The binder, an antibody Fv, covered a surface of helices, loops and strands on an ArsR family transcriptional regulator from Bacillus. The patch mixed acidic and neutral polar side chains with aliphatic and aromatic ones.

Target sequence: MLNDNVIKFKALADETRLKILYEISQNNRLCVSDLQEIFKMPQSKMSYHLKLLLSSKIITKHNQAQWSFYEVNHEEIKKLVSPAVYEMLIKRAVESK

Starting design: VH: QVQLQESGPGLVKPSETLSLTCTVSGFPVGKSYWHWVRQAPGKGLEWLGVIYGEKQTMYNTPFTSRLTISVDTSKNQFSLKLSSVTAADTAVYYCARRENLALQHWGQGTLVTVSS VL: EIVLTQSPDFQSVTPKEKVTITCRASQSLNRSLHWYQQKPDQSPKLLIKHATELASGIPSRFSGSGSGTDFTLTINSLEAEDAATYYCQQYYGNPTTFGQGTKLEIK

Nothing was measured in the laboratory: structures and outcomes alike were computed predictions. Residues were numbered sequentially along each chain, not by an antibody scheme. Binder residues are marked VH or VL, and all others belong to the target. Each trial was made on, and compared with, the best design so far, called the working design.

In trial 1, the binder carrying VH Y33F was predicted to bind more strongly than the starting design. VH Tyr33, in CDR-H1, had hydrogen-bonded to Ser33 and Asp34 and rested against Ser33 and Trp67. Phenylalanine gave up those bonds but lay against Cys31, Ser33, Asp34 and Trp67, suggesting that the fit of the ring mattered more than the hydroxyl. Backbone hydrogen bonds from VH Lys55 and VH Thr57 to Gln66 also disappeared. The mutation was kept.

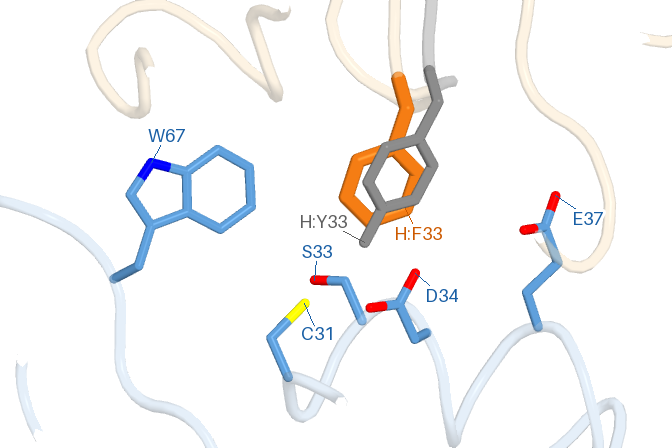
VH Y33F beside target Cys31, Ser33, Asp34, Glu37 and Trp67, with the old side chain gray, the new one orange and target residues blue. These views use one predicted model apiece and draw its polar contacts as dashes; the text counts only contacts that most of the models share.

In trial 2, VH K55H seemed to leave predicted affinity where it was. Either residue at this CDR-H2 position only grazed Gln66. Gains elsewhere, including a restored bond from VH Thr57 to Gln66, brought no net benefit, and lysine stayed.

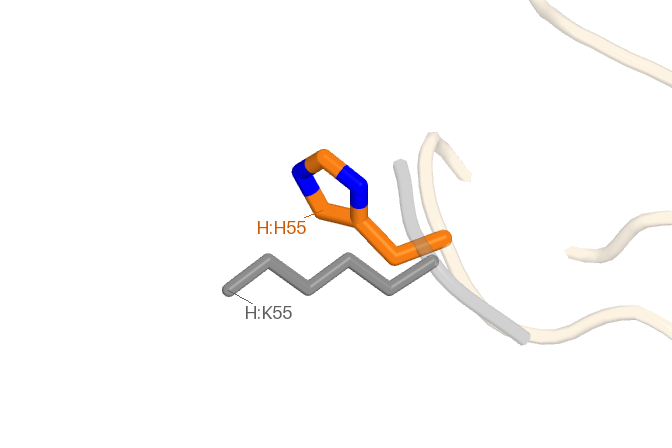
VH K55H, with no target residue near enough to be drawn.

VH F33R, in trial 3, probably impaired binding, according to the prediction. Arginine hydrogen-bonded to Ser33, formed a salt bridge with Asp34 and still touched Trp67, but no longer met Cys31. CDR-L3 also lost contacts with Asn27 and Asn28. Charge pairing apparently could not replace the ring's broad packing, and the mutation was dropped.

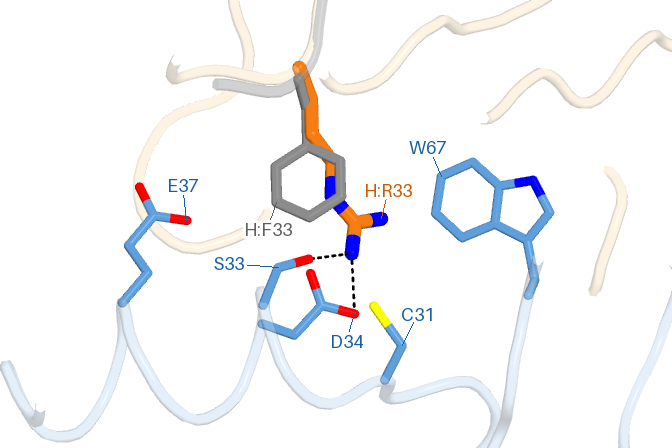
VH F33R beside target Cys31, Ser33, Asp34, Glu37 and Trp67.

Benchmarked against the working design, the VH F33L variant of trial 4 ranked lower for predicted binding. Leucine kept only the contact with Trp67. Hydrophobicity alone thus seemed insufficient without the reach and flat face of phenylalanine, which was retained.

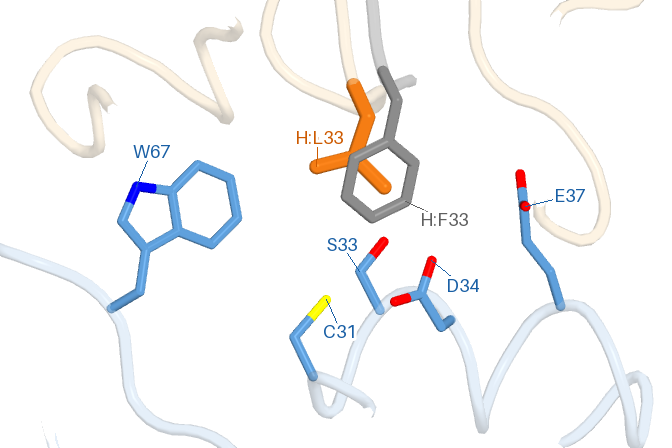
VH F33L beside target Cys31, Ser33, Asp34, Glu37 and Trp67.

For VL N94G, in trial 5, the computed binding outlook was likely positive. The CDR-L3 asparagine had only brushed Arg29 and Phe69, and glycine scarcely reached Phe69. Elsewhere, VH Arg98 gained a salt bridge with Glu37, VH Leu101 met Asn27 and VH Thr57 regained its bond to Gln66, although some other contacts with Asn27, Gln66 and Trp67 lapsed. Removing the side chain may have let the loops settle differently. The mutation was carried forward.

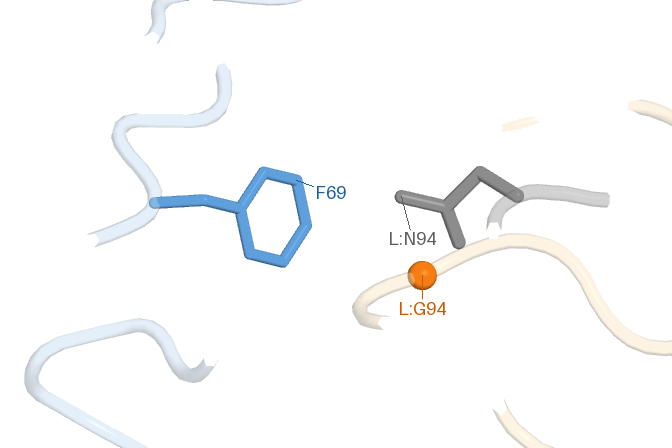
VL N94G near target Phe69, with the old binder laid onto the new pose.

In trial 6, VH Q104E was expected to leave the binder about equally potent. Neither residue at this CDR-H3 position made a lasting target contact, which may explain why the added charge mattered little. It was not adopted.

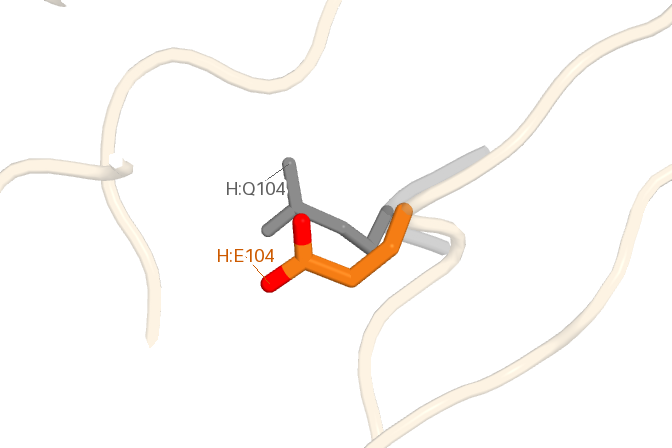
VH Q104E, with no target residue near enough to be drawn.

Carrying VH R98K and VL E53T, the trial 7 binder formed a modelled interaction that roughly matched that of the working design. VH Arg98, in CDR-H3, had formed salt bridges with Asp34 and Glu37, whereas lysine kept only the one with Asp34, hinting that this pairing sufficed. VL position 53, in CDR-L2, had no stable contact before or after. Neither mutation was kept.

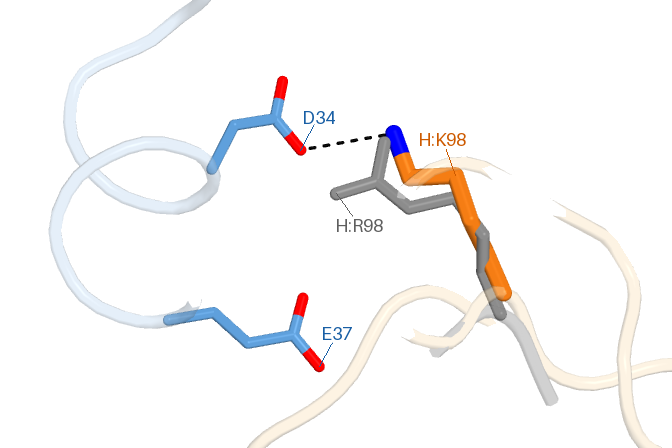
VH R98K beside target Asp34 and Glu37.

In trial 8, VH V50N with VL R31Q appeared to leave predicted affinity far lower. VL Arg31, in CDR-L1, had leaned on Gln26, which the shorter glutamine hardly reached. At VH position 50, in CDR-H2, both residues only skimmed Trp67. Lost packing or a polar amide near the indole could have contributed, but the effects were not separated. Both mutations were discarded.

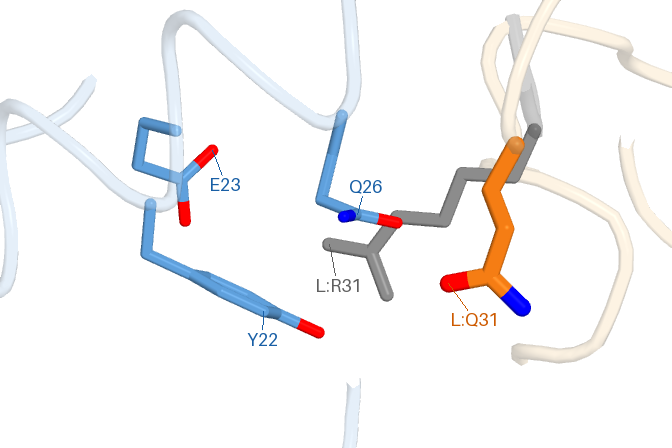
VL R31Q beside target Tyr22, Glu23 and Gln26.

VH E99K with VH N100L, in trial 9, probably improved binding as modelled. In CDR-H3, VH Leu100 preserved the asparagine's backbone hydrogen bond to Glu37 and added packing against Glu37 and Ile38. VH position 99 remained at the fringe of Glu37, although the charge reversal may have suited this acidic region. VH Val50 closed on Trp67, while VH Arg98 lost its bridge to Glu37. Neither mutation could be credited alone, and both entered the working design.

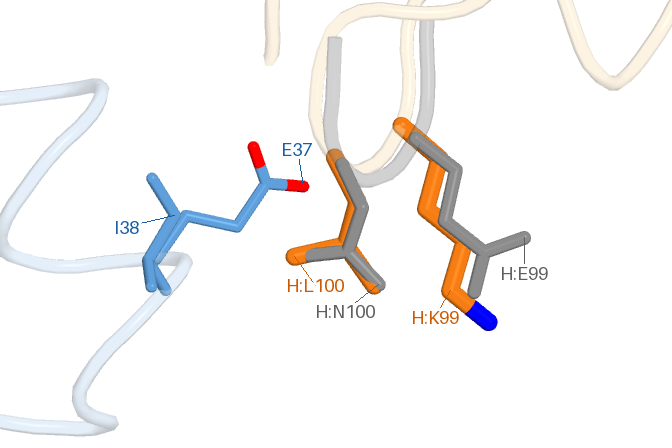
VH N100L and VH E99K beside target Glu37 and Ile38.

Against this working design, the trial 10 variant, VH L101F with VL L29I, ranked about equally for predicted binding. In CDR-H3, phenylalanine kept leucine's contacts with Leu30 and Asp34 and exchanged Asn27 for Ile38. In CDR-L1, VL Ile29 lost the backbone hydrogen bond to Asn28. Gains and losses may have balanced, and the pair was set aside.

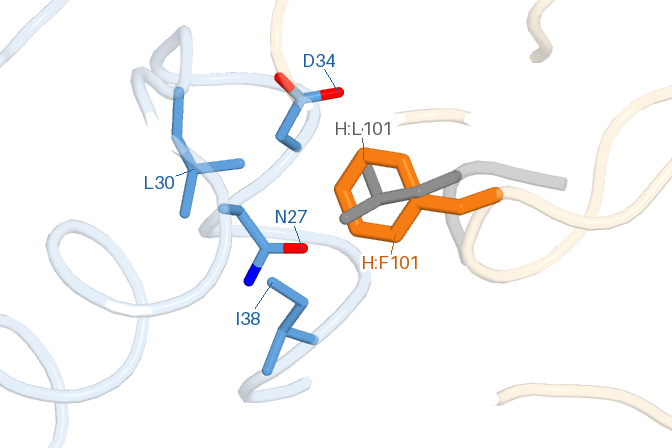
VH L101F beside target Asn27, Leu30, Asp34 and Ile38.

For VH F33Y with VL N30Y, in trial 11, the predicted binding outlook was likely negative. VH Tyr33 recovered its hydrogen bonds to Ser33 and Asp34 but left Cys31. In CDR-L1, VL Tyr30 still touched Gln26 but lacked the asparagine's hydrogen bonds to Asn28 and the Ser25 backbone. The result agreed with trial 1, though either mutation could have contributed. Neither was retained.

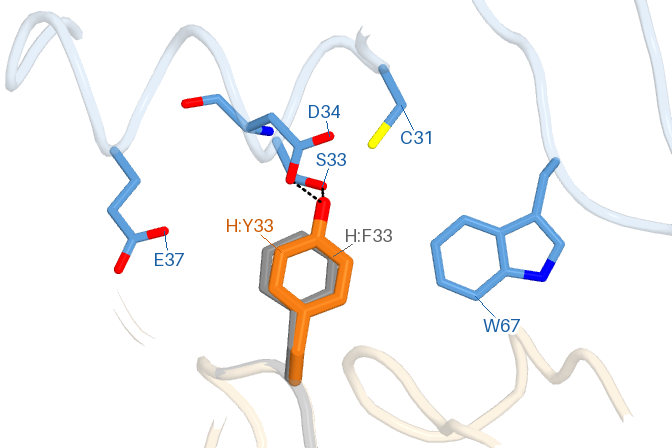
VH F33Y beside target Cys31, Ser33, Asp34, Glu37 and Trp67.

In trial 12, the prediction suggested that VH V50W might leave the binder equally potent. Tryptophan, like valine, sat against Trp67. The extra bulk seemed to be accommodated, as CDR-L3 rearranged its contacts with Arg29 and VH Phe33 lost touch with Cys31. Valine remained.

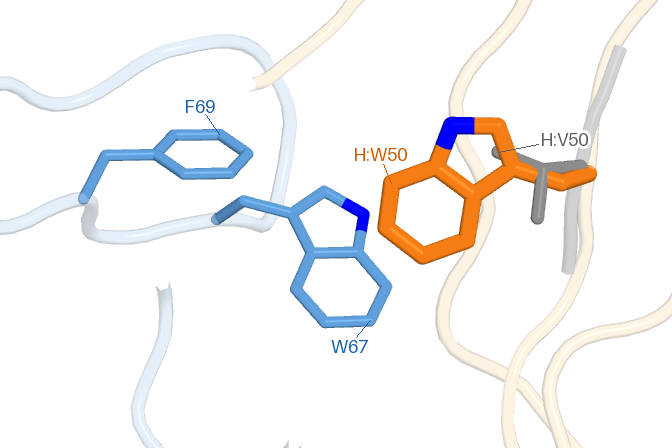
VH V50W beside target Trp67 and Phe69.

With VH R98S and VL P95I, the trial 13 binder formed a weaker predicted interaction than the working design. Serine lost the salt bridge to Asp34 and only grazed Glu37. In CDR-L3, isoleucine gave up proline's marginal contact with Gln64, and nearby backbone hydrogen bonds to Arg29 vanished. Loss of the positive charge, which lysine had preserved in trial 7, was a plausible cause, but so was an altered loop shape. The pair was rejected.

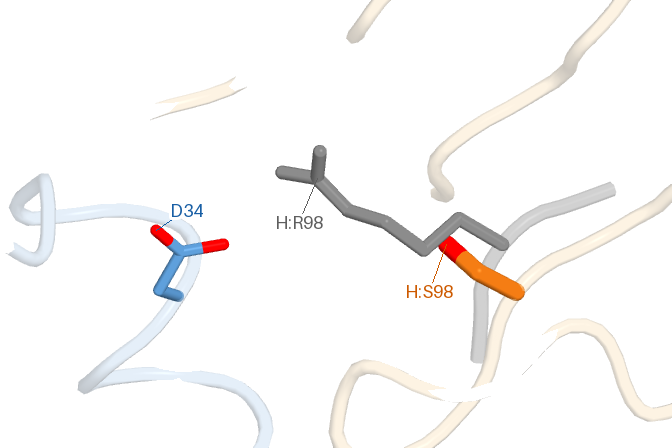
VH R98S beside target Asp34.

VL S28Y, in trial 14, appeared to leave computed affinity about unchanged. Serine and tyrosine alike made only glancing contact with Asn28 from CDR-L1, and VL Asn30 lost its hydrogen bond to that residue at no evident cost. The mutation was not kept.

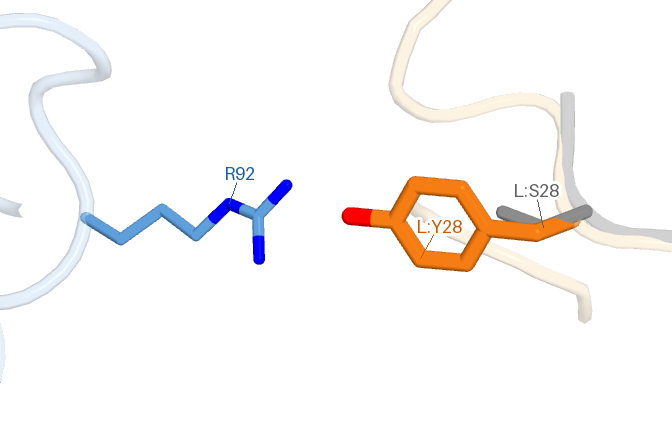
VL S28Y near target Arg92.

In trial 15, VH L101V with VL L29V was predicted to impair binding severely. VH Leu101 had nestled against Asn27, Leu30 and Asp34, all of which valine barely reached. VL Val29 lost the backbone bond to Asn28, and VL Gly93 lost its bond to Arg29. Because the Asn28 bond had also gone in trial 10 without net harm, the shorter VH side chain was the likelier cause, though it was not tested alone. Both leucines stayed.

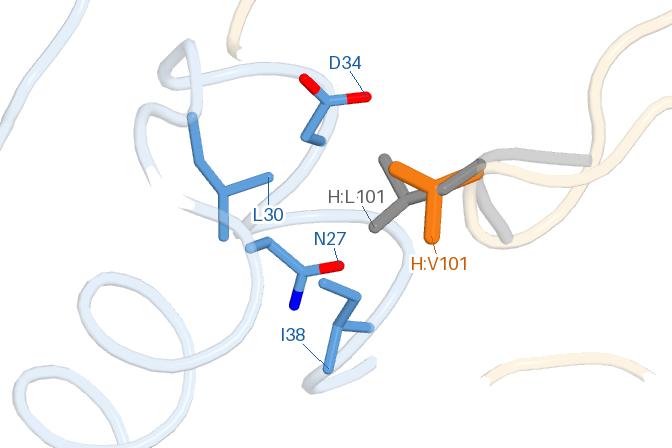
VH L101V beside target Asn27, Leu30, Asp34 and Ile38.

Compared with the working design, the VH Y52F variant of trial 16 ranked about equally for predicted binding. Either ring at this CDR-H2 position lay against Ser33 and Trp67, so the hydroxyl seemed dispensable. Tyrosine was retained.

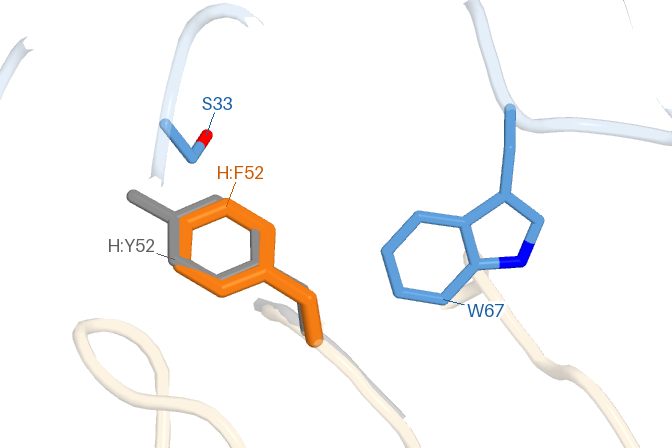
VH Y52F beside target Ser33 and Trp67.

The best design overall was that of trial 9, which combined VH Y33F, VH E99K, VH N100L and VL N94G. It was predicted to bind far better than the starting design, and its interface was modelled with confidence.

Final design: VH: QVQLQESGPGLVKPSETLSLTCTVSGFPVGKSFWHWVRQAPGKGLEWLGVIYGEKQTMYNTPFTSRLTISVDTSKNQFSLKLSSVTAADTAVYYCARRKLLALQHWGQGTLVTVSS VL: EIVLTQSPDFQSVTPKEKVTITCRASQSLNRSLHWYQQKPDQSPKLLIKHATELASGIPSRFSGSGSGTDFTLTINSLEAEDAATYYCQQYYGGPTTFGQGTKLEIK

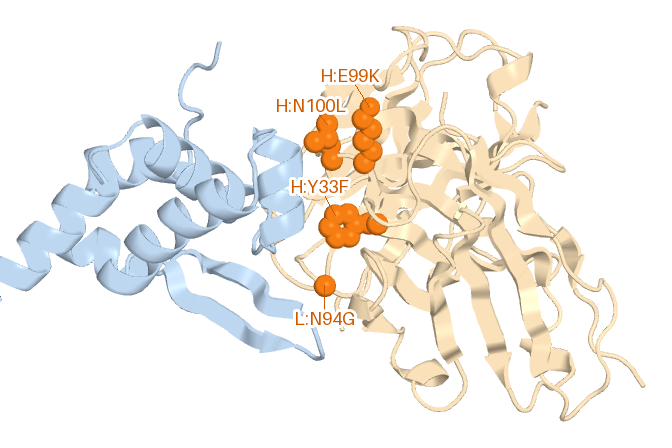
The final complex, with the target pale blue, the binder pale orange and the side chains that differ from the start as orange spheres.

Overall, the predictions favored broad nonpolar packing on this partly acidic surface. At VH position 33, facing Ser33, Asp34 and Trp67, they preferred phenylalanine to tyrosine, arginine or leucine. In CDR-H3 they favored VH Leu100 against Glu37 and Ile38, together with VH Lys99. Paired mutations also pointed to a positive charge at VH position 98 for Asp34, and to leucine or phenylalanine at VH position 101. Around Trp67, valine or tryptophan served at VH position 50, and tyrosine or phenylalanine at VH position 52. In the light chain, the predictions favored VL Gly94, with VL Asn30 and VL Arg31 retained beside Gln26. The combinations they disfavored shortened VH Leu101, removed the charge of VH Arg98, or made VH Val50 polar while replacing VL Arg31, although none of those changes was isolated.